Biochemist: The target is a PIN domain-containing protein from Bacillota. Its site is mostly helical and mixes oily side chains with acidic and basic ones. How does a 63-residue minibinder cover the oily parts while satisfying the charges?

Target: MIYVVDTNVFSRSLNNLSLDVFGEDIYVPWSDGMNNGQIISVDEVYNELDNHWGASVAKNKRTKEGAWLHDHKSAFKNLTNEECKIVADIFKSKKFREGVKEKSLRNGTPEADAFLVAKAKIVSGIIVTDESNTKPNAEKIPNICVAFEVPYITKDDFYRVLKNISKGQAELDSVTVYRKLKCKENTA

Starting binder: MSAAVRERAERAREALERLKARGRKIPKDPNDILYAVLNPVFTEEEISQLRAQVKRIIEEVRR

The predicted pose of the binder on its target:
């Protein structure tokens, strides 16, 4: 099982659960999963994290969080051509395209959400997101997941997965959850 | 409350005290800590019991 992790899951974890306090609880198995290919993300997520945590600065100037991110850079993948085609399909929806433009203009950041869902679709992975979406017209990751039939779990579910990780394998002990309040554009 | 839930609550207290000693932010939401320390085989009832304990511990540590 491959888990594809959103920016906010990394950020909230590193901010709230320091590496030196929660190492055995979550960060050791998280590192193991990133090193064995069971936990991945995309380059756009690394770039967002780098802007905040300074993962790409000189080694002697890195925070513990920046160093941890840098040490796991190989888990942040580029998109394949096949995945790029899925991104194009996502942006055929006016709703998803317009939400991305507004976010890009405000923040100047790449559109990681579509890249994450496209990667997960192709690798048959599970998205890990800290976003909760109860509104059917939102353009957040859960709505894209529902539209493209990509399973997703929350950060809290992911921590349960981390505790079951053994070398070379992680099994989800909790359910994969689709939100009930789905965008109606995807019913056909 | 089972001994397993009590053990995880004490792990949570230990972690929160270490965060405080290091001058780190103490999360207000018990879920930010609970799922990091819980036993993955806990039932929803055990998770609910642990959440209540972690909420109380957060309030104590933040004082």
């Amino acid at each position: 099982m491959i888990y594809v992790v959103d920016t906010n899951v990394f950020s909230r974890s590193l901010n709230n659960l320091s590496l030196d306090v929660f190492g055995e609880d979550i960060y050791v198995p998280w590192s193991d999963g990133m090193n064995n290919g069971q936990i991945i993300s995309v380059d756009e997520v690394y770039n967002e994290l780098d802007n905040h945590w300074g993962a790409s600065v000189a080694k002697n100037k890195r925070t513990k969080e920046g160093a941890w991110l840098h040490d796991h850079k190989s888990a942040f993948k580029n998109l394949t051509n096949e995945e790029c085609k899925i991104v194009a399909d996502i942006f055929k929806s006016k709703k998803f395209r317009e939400g991305v433009k507004e976010k890009s203009l405000r923040n100047g950041t790449p559109e990681a959400d579509a890249f994450l869902v496209a990667k997960a679709k192709i690798v048959s992975g599970i998205i890990v997101t800290d976003e909760s979406n109860t509104k059917p017209n939102a353009e957040k990751i859960p709505n894209i997941c529902v539209a493209f039939e990509v399973p997703y779990i929350t950060k809290d579910d992911f921590y349960r997965v981390l505790k079951n990780i053994s070398k070379g394998q992680a099994e989800l002990d909790s359910v994969t959850v689709y939100r009930k309040l789905k965008c109606k554009e995807n019913t056909a | 409350m089972s001994a397993a839930v009590r053990e995880r609550a004490e792990r949570a207290r230990e972690a929160l005290e270490r965060l405080k000693a290091r001058g780190r932010k103490i999360p207000k939401d018990p879920n930010d800590i609970l799922y990091a320390v819980l036993n993955p085989v806990f039932t929803e009832e055990e998770i609910s019991q642990l959440r209540a304990q972690v909420k109380r511990i957060i309030e104590e540590v933040r004082r």

Structural biologist: Its first helix lies against target V21 and F22, and its second reaches target Y159 and K163. Every structure and outcome here is a prediction, with no measured affinity behind it.

Biochemist: The starting binder is the current lead. Does R11→N + Y35→R + V37→Y make it stick better?

Structural biologist: No, predicted binding is far worse. Binder R11 pairs with target D25, Y35 lies against target D156, Y159 and R160, and V37 is marginal. Asparagine drops the charge and arginine the aromatic ring, but the variant has no reliable placement, so no single edit can be blamed.

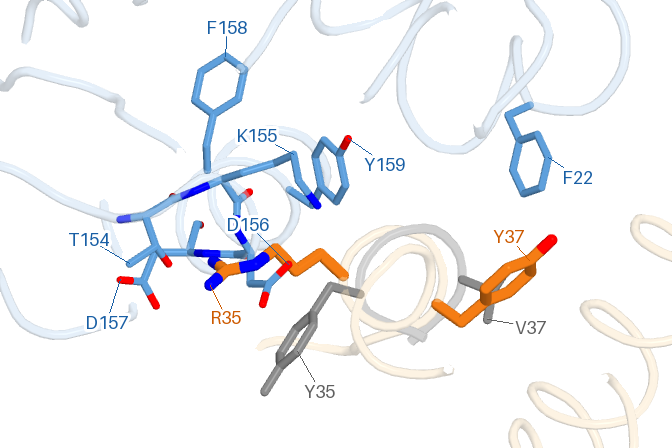
Y35→R + V37→Y overlaid on the lead's pose near target F22, D156 and Y159, with old side chains gray, new ones orange and target residues blue. Each close-up shows one of several predicted models, with close polar atoms joined by dashes; the description keeps to bonds found in a majority of the models.

Biochemist: Is R11→K + L19→R a better binder than the current lead?

Structural biologist: No, it is predicted to be much poorer, with no settled pose. Lysine keeps the charge but may miss R11's hydrogen bond to the target V21 backbone. Binder L19 covers target V21 and F22, an oily patch that probably suits arginine badly.

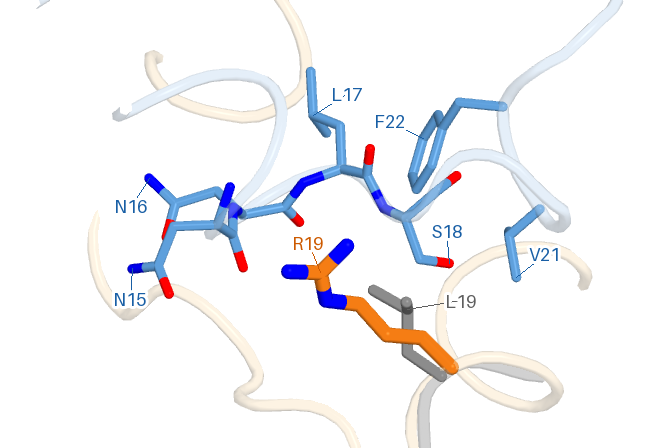
L19→R overlaid on the lead's pose near target V21 and F22.

Biochemist: How would R24→Q + Y35→D + P40→H change engagement?

Structural biologist: It weakens sharply in the model, leaving no dependable pose. Glutamine cannot keep R24's salt bridge to target E65, aspartate would put an acid near target D156, and histidine replaces a proline nestled against target K163 and N164. Any could contribute.

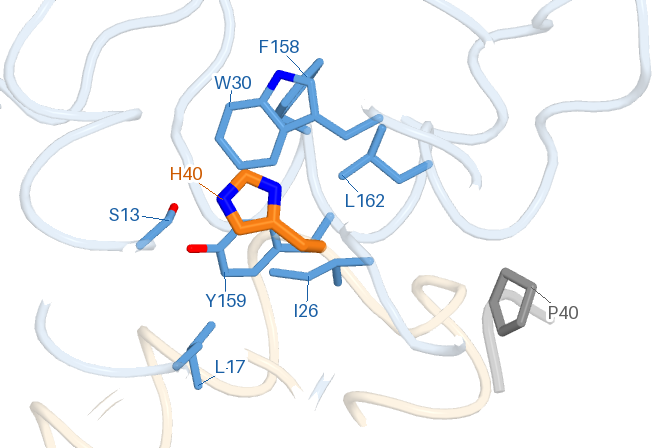
P40→H overlaid on the lead's pose, with target L17, I26 and Y159.

Biochemist: Should I expect R11→Q + P27→N + P40→A to boost binding?

Structural biologist: No, expect a steep decline, with the docking uncertain. The binder gives up its charge opposite target D25 and two loop prolines, P27 against target N16 and P40 against target K163. Proline restricts the backbone, so the loops may also loosen.

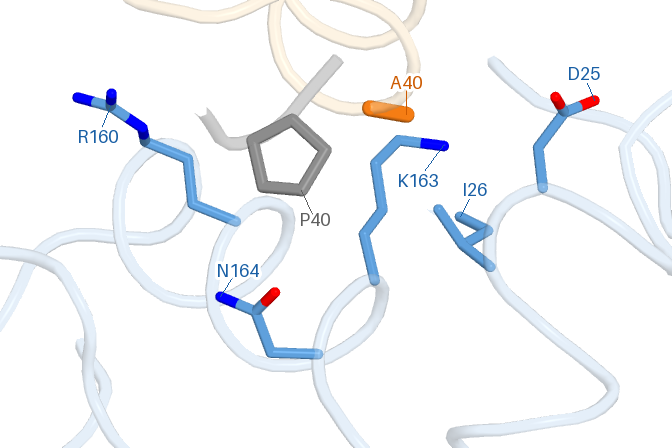
P40→A overlaid on the lead's pose near target R160, K163 and N164.

Biochemist: Would it bind better or worse after D32→F + V37→A + P40→S?

Structural biologist: Far worse, the prediction says, and no clear pose emerges. Binder D32 hydrogen-bonds to target N16 and forms a salt bridge with target K155; phenylalanine can do neither. The other two edits obscure how much that matters.

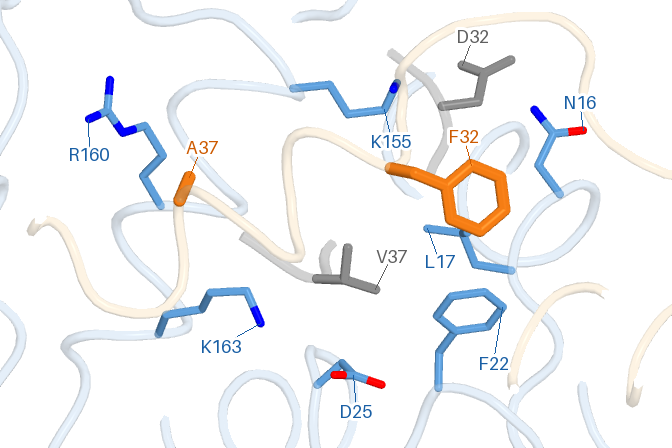
D32→F + V37→A overlaid on the lead's pose near target N16, F22 and K155.

Biochemist: Does P40→G alone help it stick?

Structural biologist: No, modelled binding is far worse, without a trustworthy pose. This isolates the proline. Glycine removes the ring resting on target K163 and N164 and frees the backbone, so I infer that packing, stiffness or both matter.

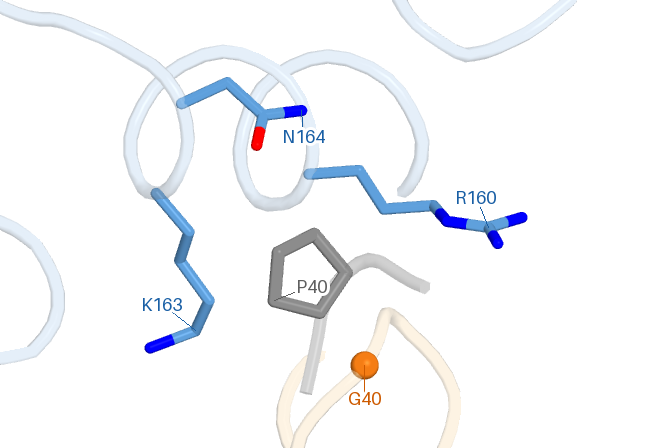
P40→G overlaid on the lead's pose near target R160, K163 and N164.

Biochemist: Is A36→I + P40→V the better binder?

Structural biologist: No, it is predicted to be much poorer and finds no definite position. Binder A36 sits against target L17 and F22, with its backbone hydrogen-bonded to target K163. Isoleucine may crowd that spot, though losing the proline could suffice.

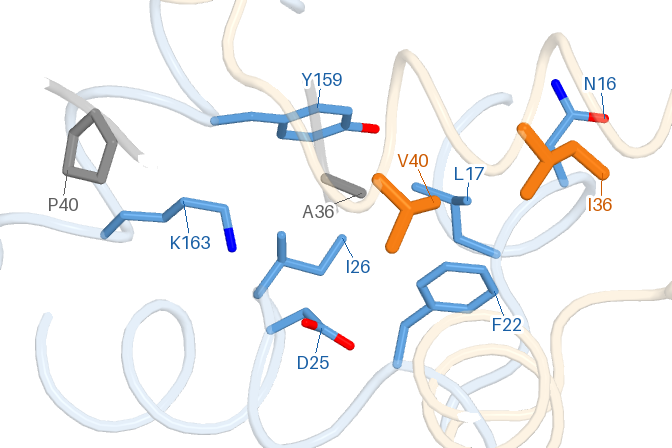
A36→I + P40→V overlaid on the lead's pose near target L17, F22 and K163.

Biochemist: What does I33→L do to engagement?

Structural biologist: Predicted engagement falls sharply, and the pose becomes unreliable. Binder I33 only grazes target N16, L17 and F22, so contacts hardly explain it. Leucine is the same size but branches farther from the backbone, which suggests shape matters.

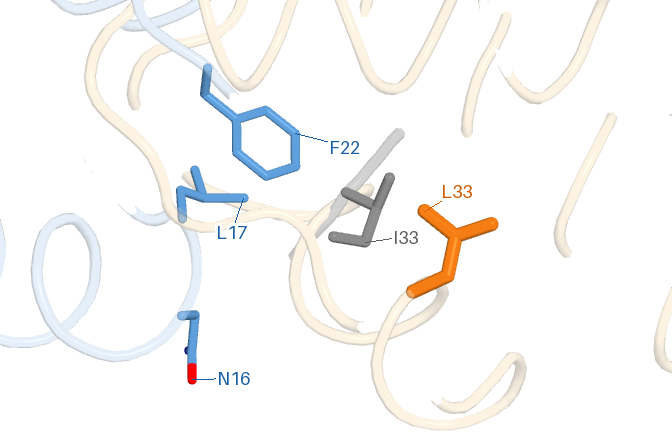
I33→L overlaid on the lead's pose near target N16, L17 and F22.

Biochemist: Should R24→Q + Y35→H + V37→A give a boost?

Structural biologist: No, expect a large decline, with no firm placement. The bridge to target E65 cannot form, histidine offers target Y159 a smaller ring, and alanine trims a slight contact with target F22. Their effects cannot be separated.

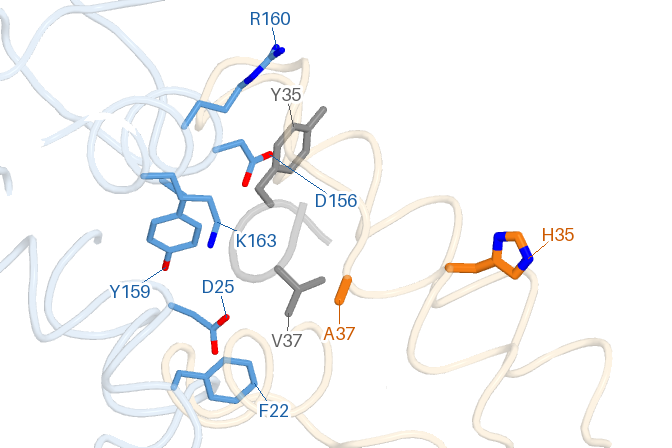
Y35→H + V37→A overlaid on the lead's pose near target F22, Y159 and R160.

Biochemist: Better or worse after R11→K + L38→W?

Structural biologist: Worse in the prediction, though less drastically, and the pose is again doubtful. Binder L38 brushes target R160 and K163, where tryptophan may be too bulky. Lysine could also disturb the pairing with target D25.

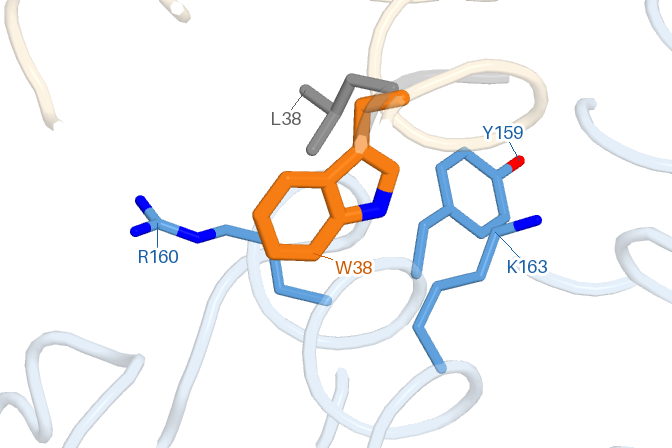
L38→W near target Y159, R160 and K163.

Biochemist: Does I58→Y make it stick better?

Structural biologist: Yes, predicted binding improves greatly, and this becomes the current lead. Neither residue at this third-helix position holds a steady target contact. Elsewhere, binder R24 gains packing against target S18 and a salt bridge to target D20, while nearing the like-charged target K64. Binder R18 loses its hydrogen bond to the D20 backbone, and binder R22 its packing on target D20 and V21. Tyrosine may resettle the helices, but that is inference.

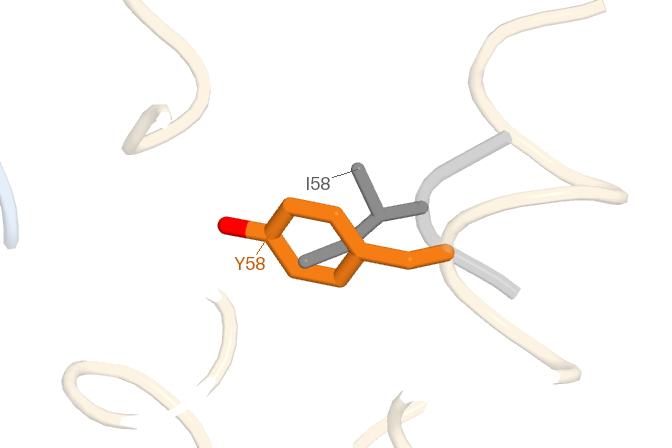
I58→Y, with no target residue close enough to draw.

Biochemist: With Y58 in place, is R18→K + I33→V a better binder?

Structural biologist: Yes, it is predicted to be better, and both edits carry forward. Binder K18 lies against target V21 as arginine did, and V33 against target F22 as isoleucine does in the Y58 design. Those unchanged contacts don't explain the gain. Valine does keep the early branch that leucine lacks, which may suit this position.

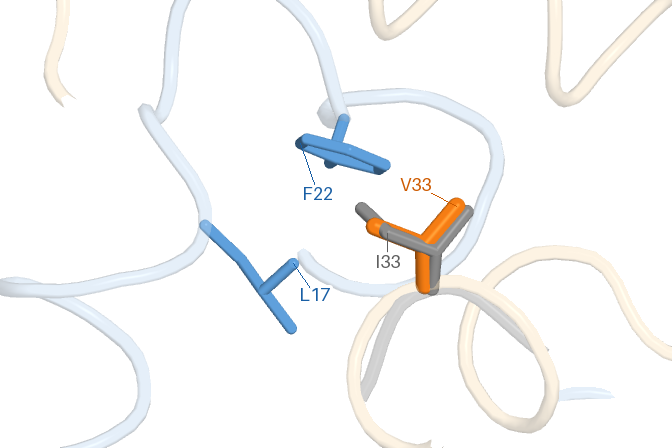
I33→V near target L17 and F22.

Biochemist: How would P40→G change engagement in the current lead?

Structural biologist: It weakens greatly in the model, with no stable placement. Here P40 also makes a backbone hydrogen bond to target R160, besides touching target K163 and N164. Glycine could make that bond too, which again points to the ring's packing or rigidity.

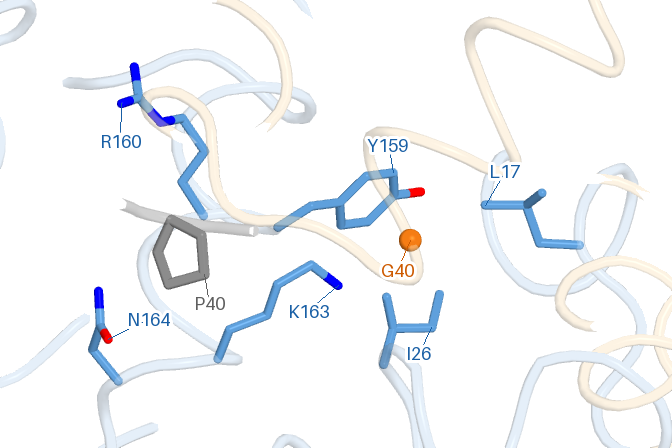
P40→G overlaid on the lead's pose near target R160, K163 and N164.

Biochemist: Should I expect a boost from L34→V + V41→D + T43→S?

Structural biologist: Yes, a boost is predicted, and all three join the current lead. None of the old residues steadily contacts the target, and among the new ones only D41 comes close, skimming target R160. Charge attraction might help, but no salt bridge appears and no edit is isolated.

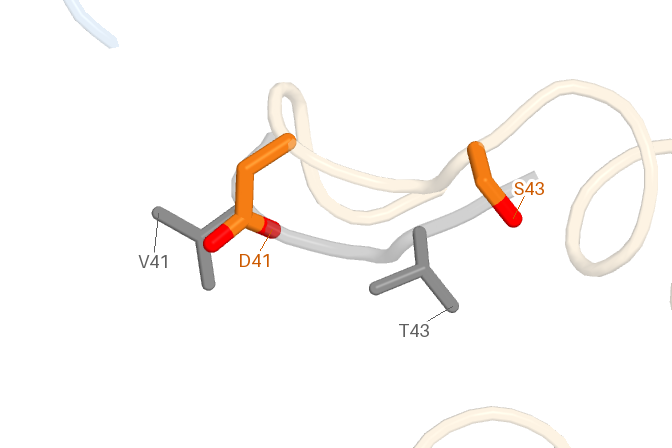
V41→D + T43→S, with no target residue close enough to draw.

Biochemist: Better or worse after N31→Q?

Structural biologist: Far worse, by prediction, with no convincing pose. Binder N31 makes only glancing contact with target D156, which explains little. Asparagine often stabilizes the start of a helix, and the longer glutamine might do that less well.

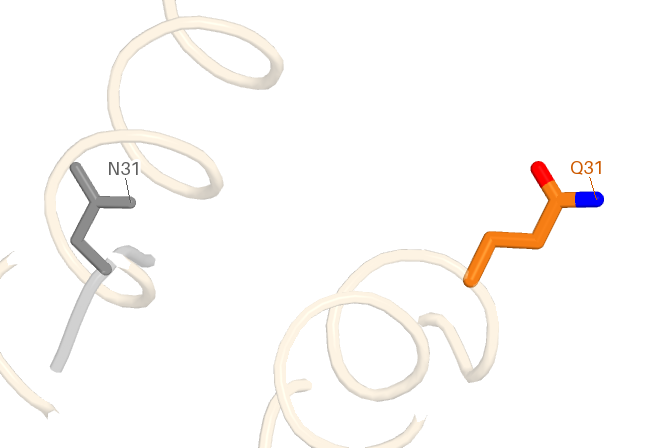
N31→Q overlaid on the lead's pose, with no target residue close enough to draw.

Biochemist: Which design is best overall?

Structural biologist: The one carrying R18→K + I33→V + L34→V + V41→D + T43→S + I58→Y. It is predicted to bind far better than the start, with a confidently modelled interface.

Final binder: MSAAVRERAERAREALEKLKARGRKIPKDPNDVVYAVLNPDFSEEEISQLRAQVKRIYEEVRR

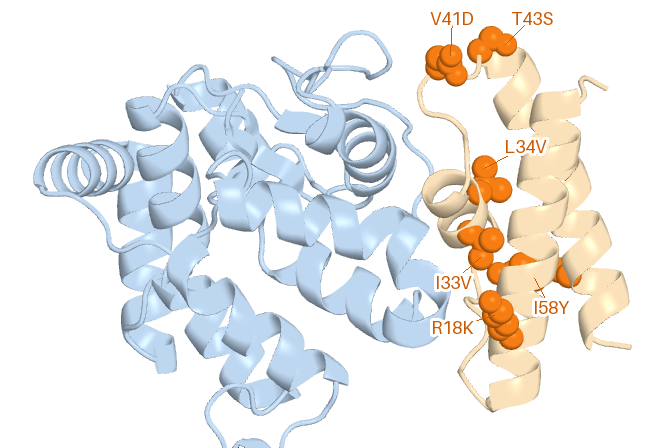
The final complex, with the target pale blue, the binder pale orange and side chains that differ from the start as orange spheres.

Biochemist: So what does this target want from a binder?

Structural biologist: The predictions favor a nonpolar centre with matched charges around it. Binder A15, L19, V33 and A36 cover target F22, while K18 and L19 lie against target V21. Binder arginines meet the acids, R11 at target D25 and R22 and R24 at target D20, and binder D32 serves target N16 and K155. The aromatic Y35 and the loop residues L38 and P40 lie along the target's D156 to N164 stretch, with the P40 and F42 backbones hydrogen-bonding to target R160. Away from the interface, tyrosine is favored at binder position 58.

The clearest things to avoid are P40→G, I33→L and N31→Q, each sharply lowering predicted binding alone. Replacing binder R11, Y35 or D32, putting charge at 19 or adding bulk at 36 or 38 also looks unfavorable, though that evidence comes only from combined edits.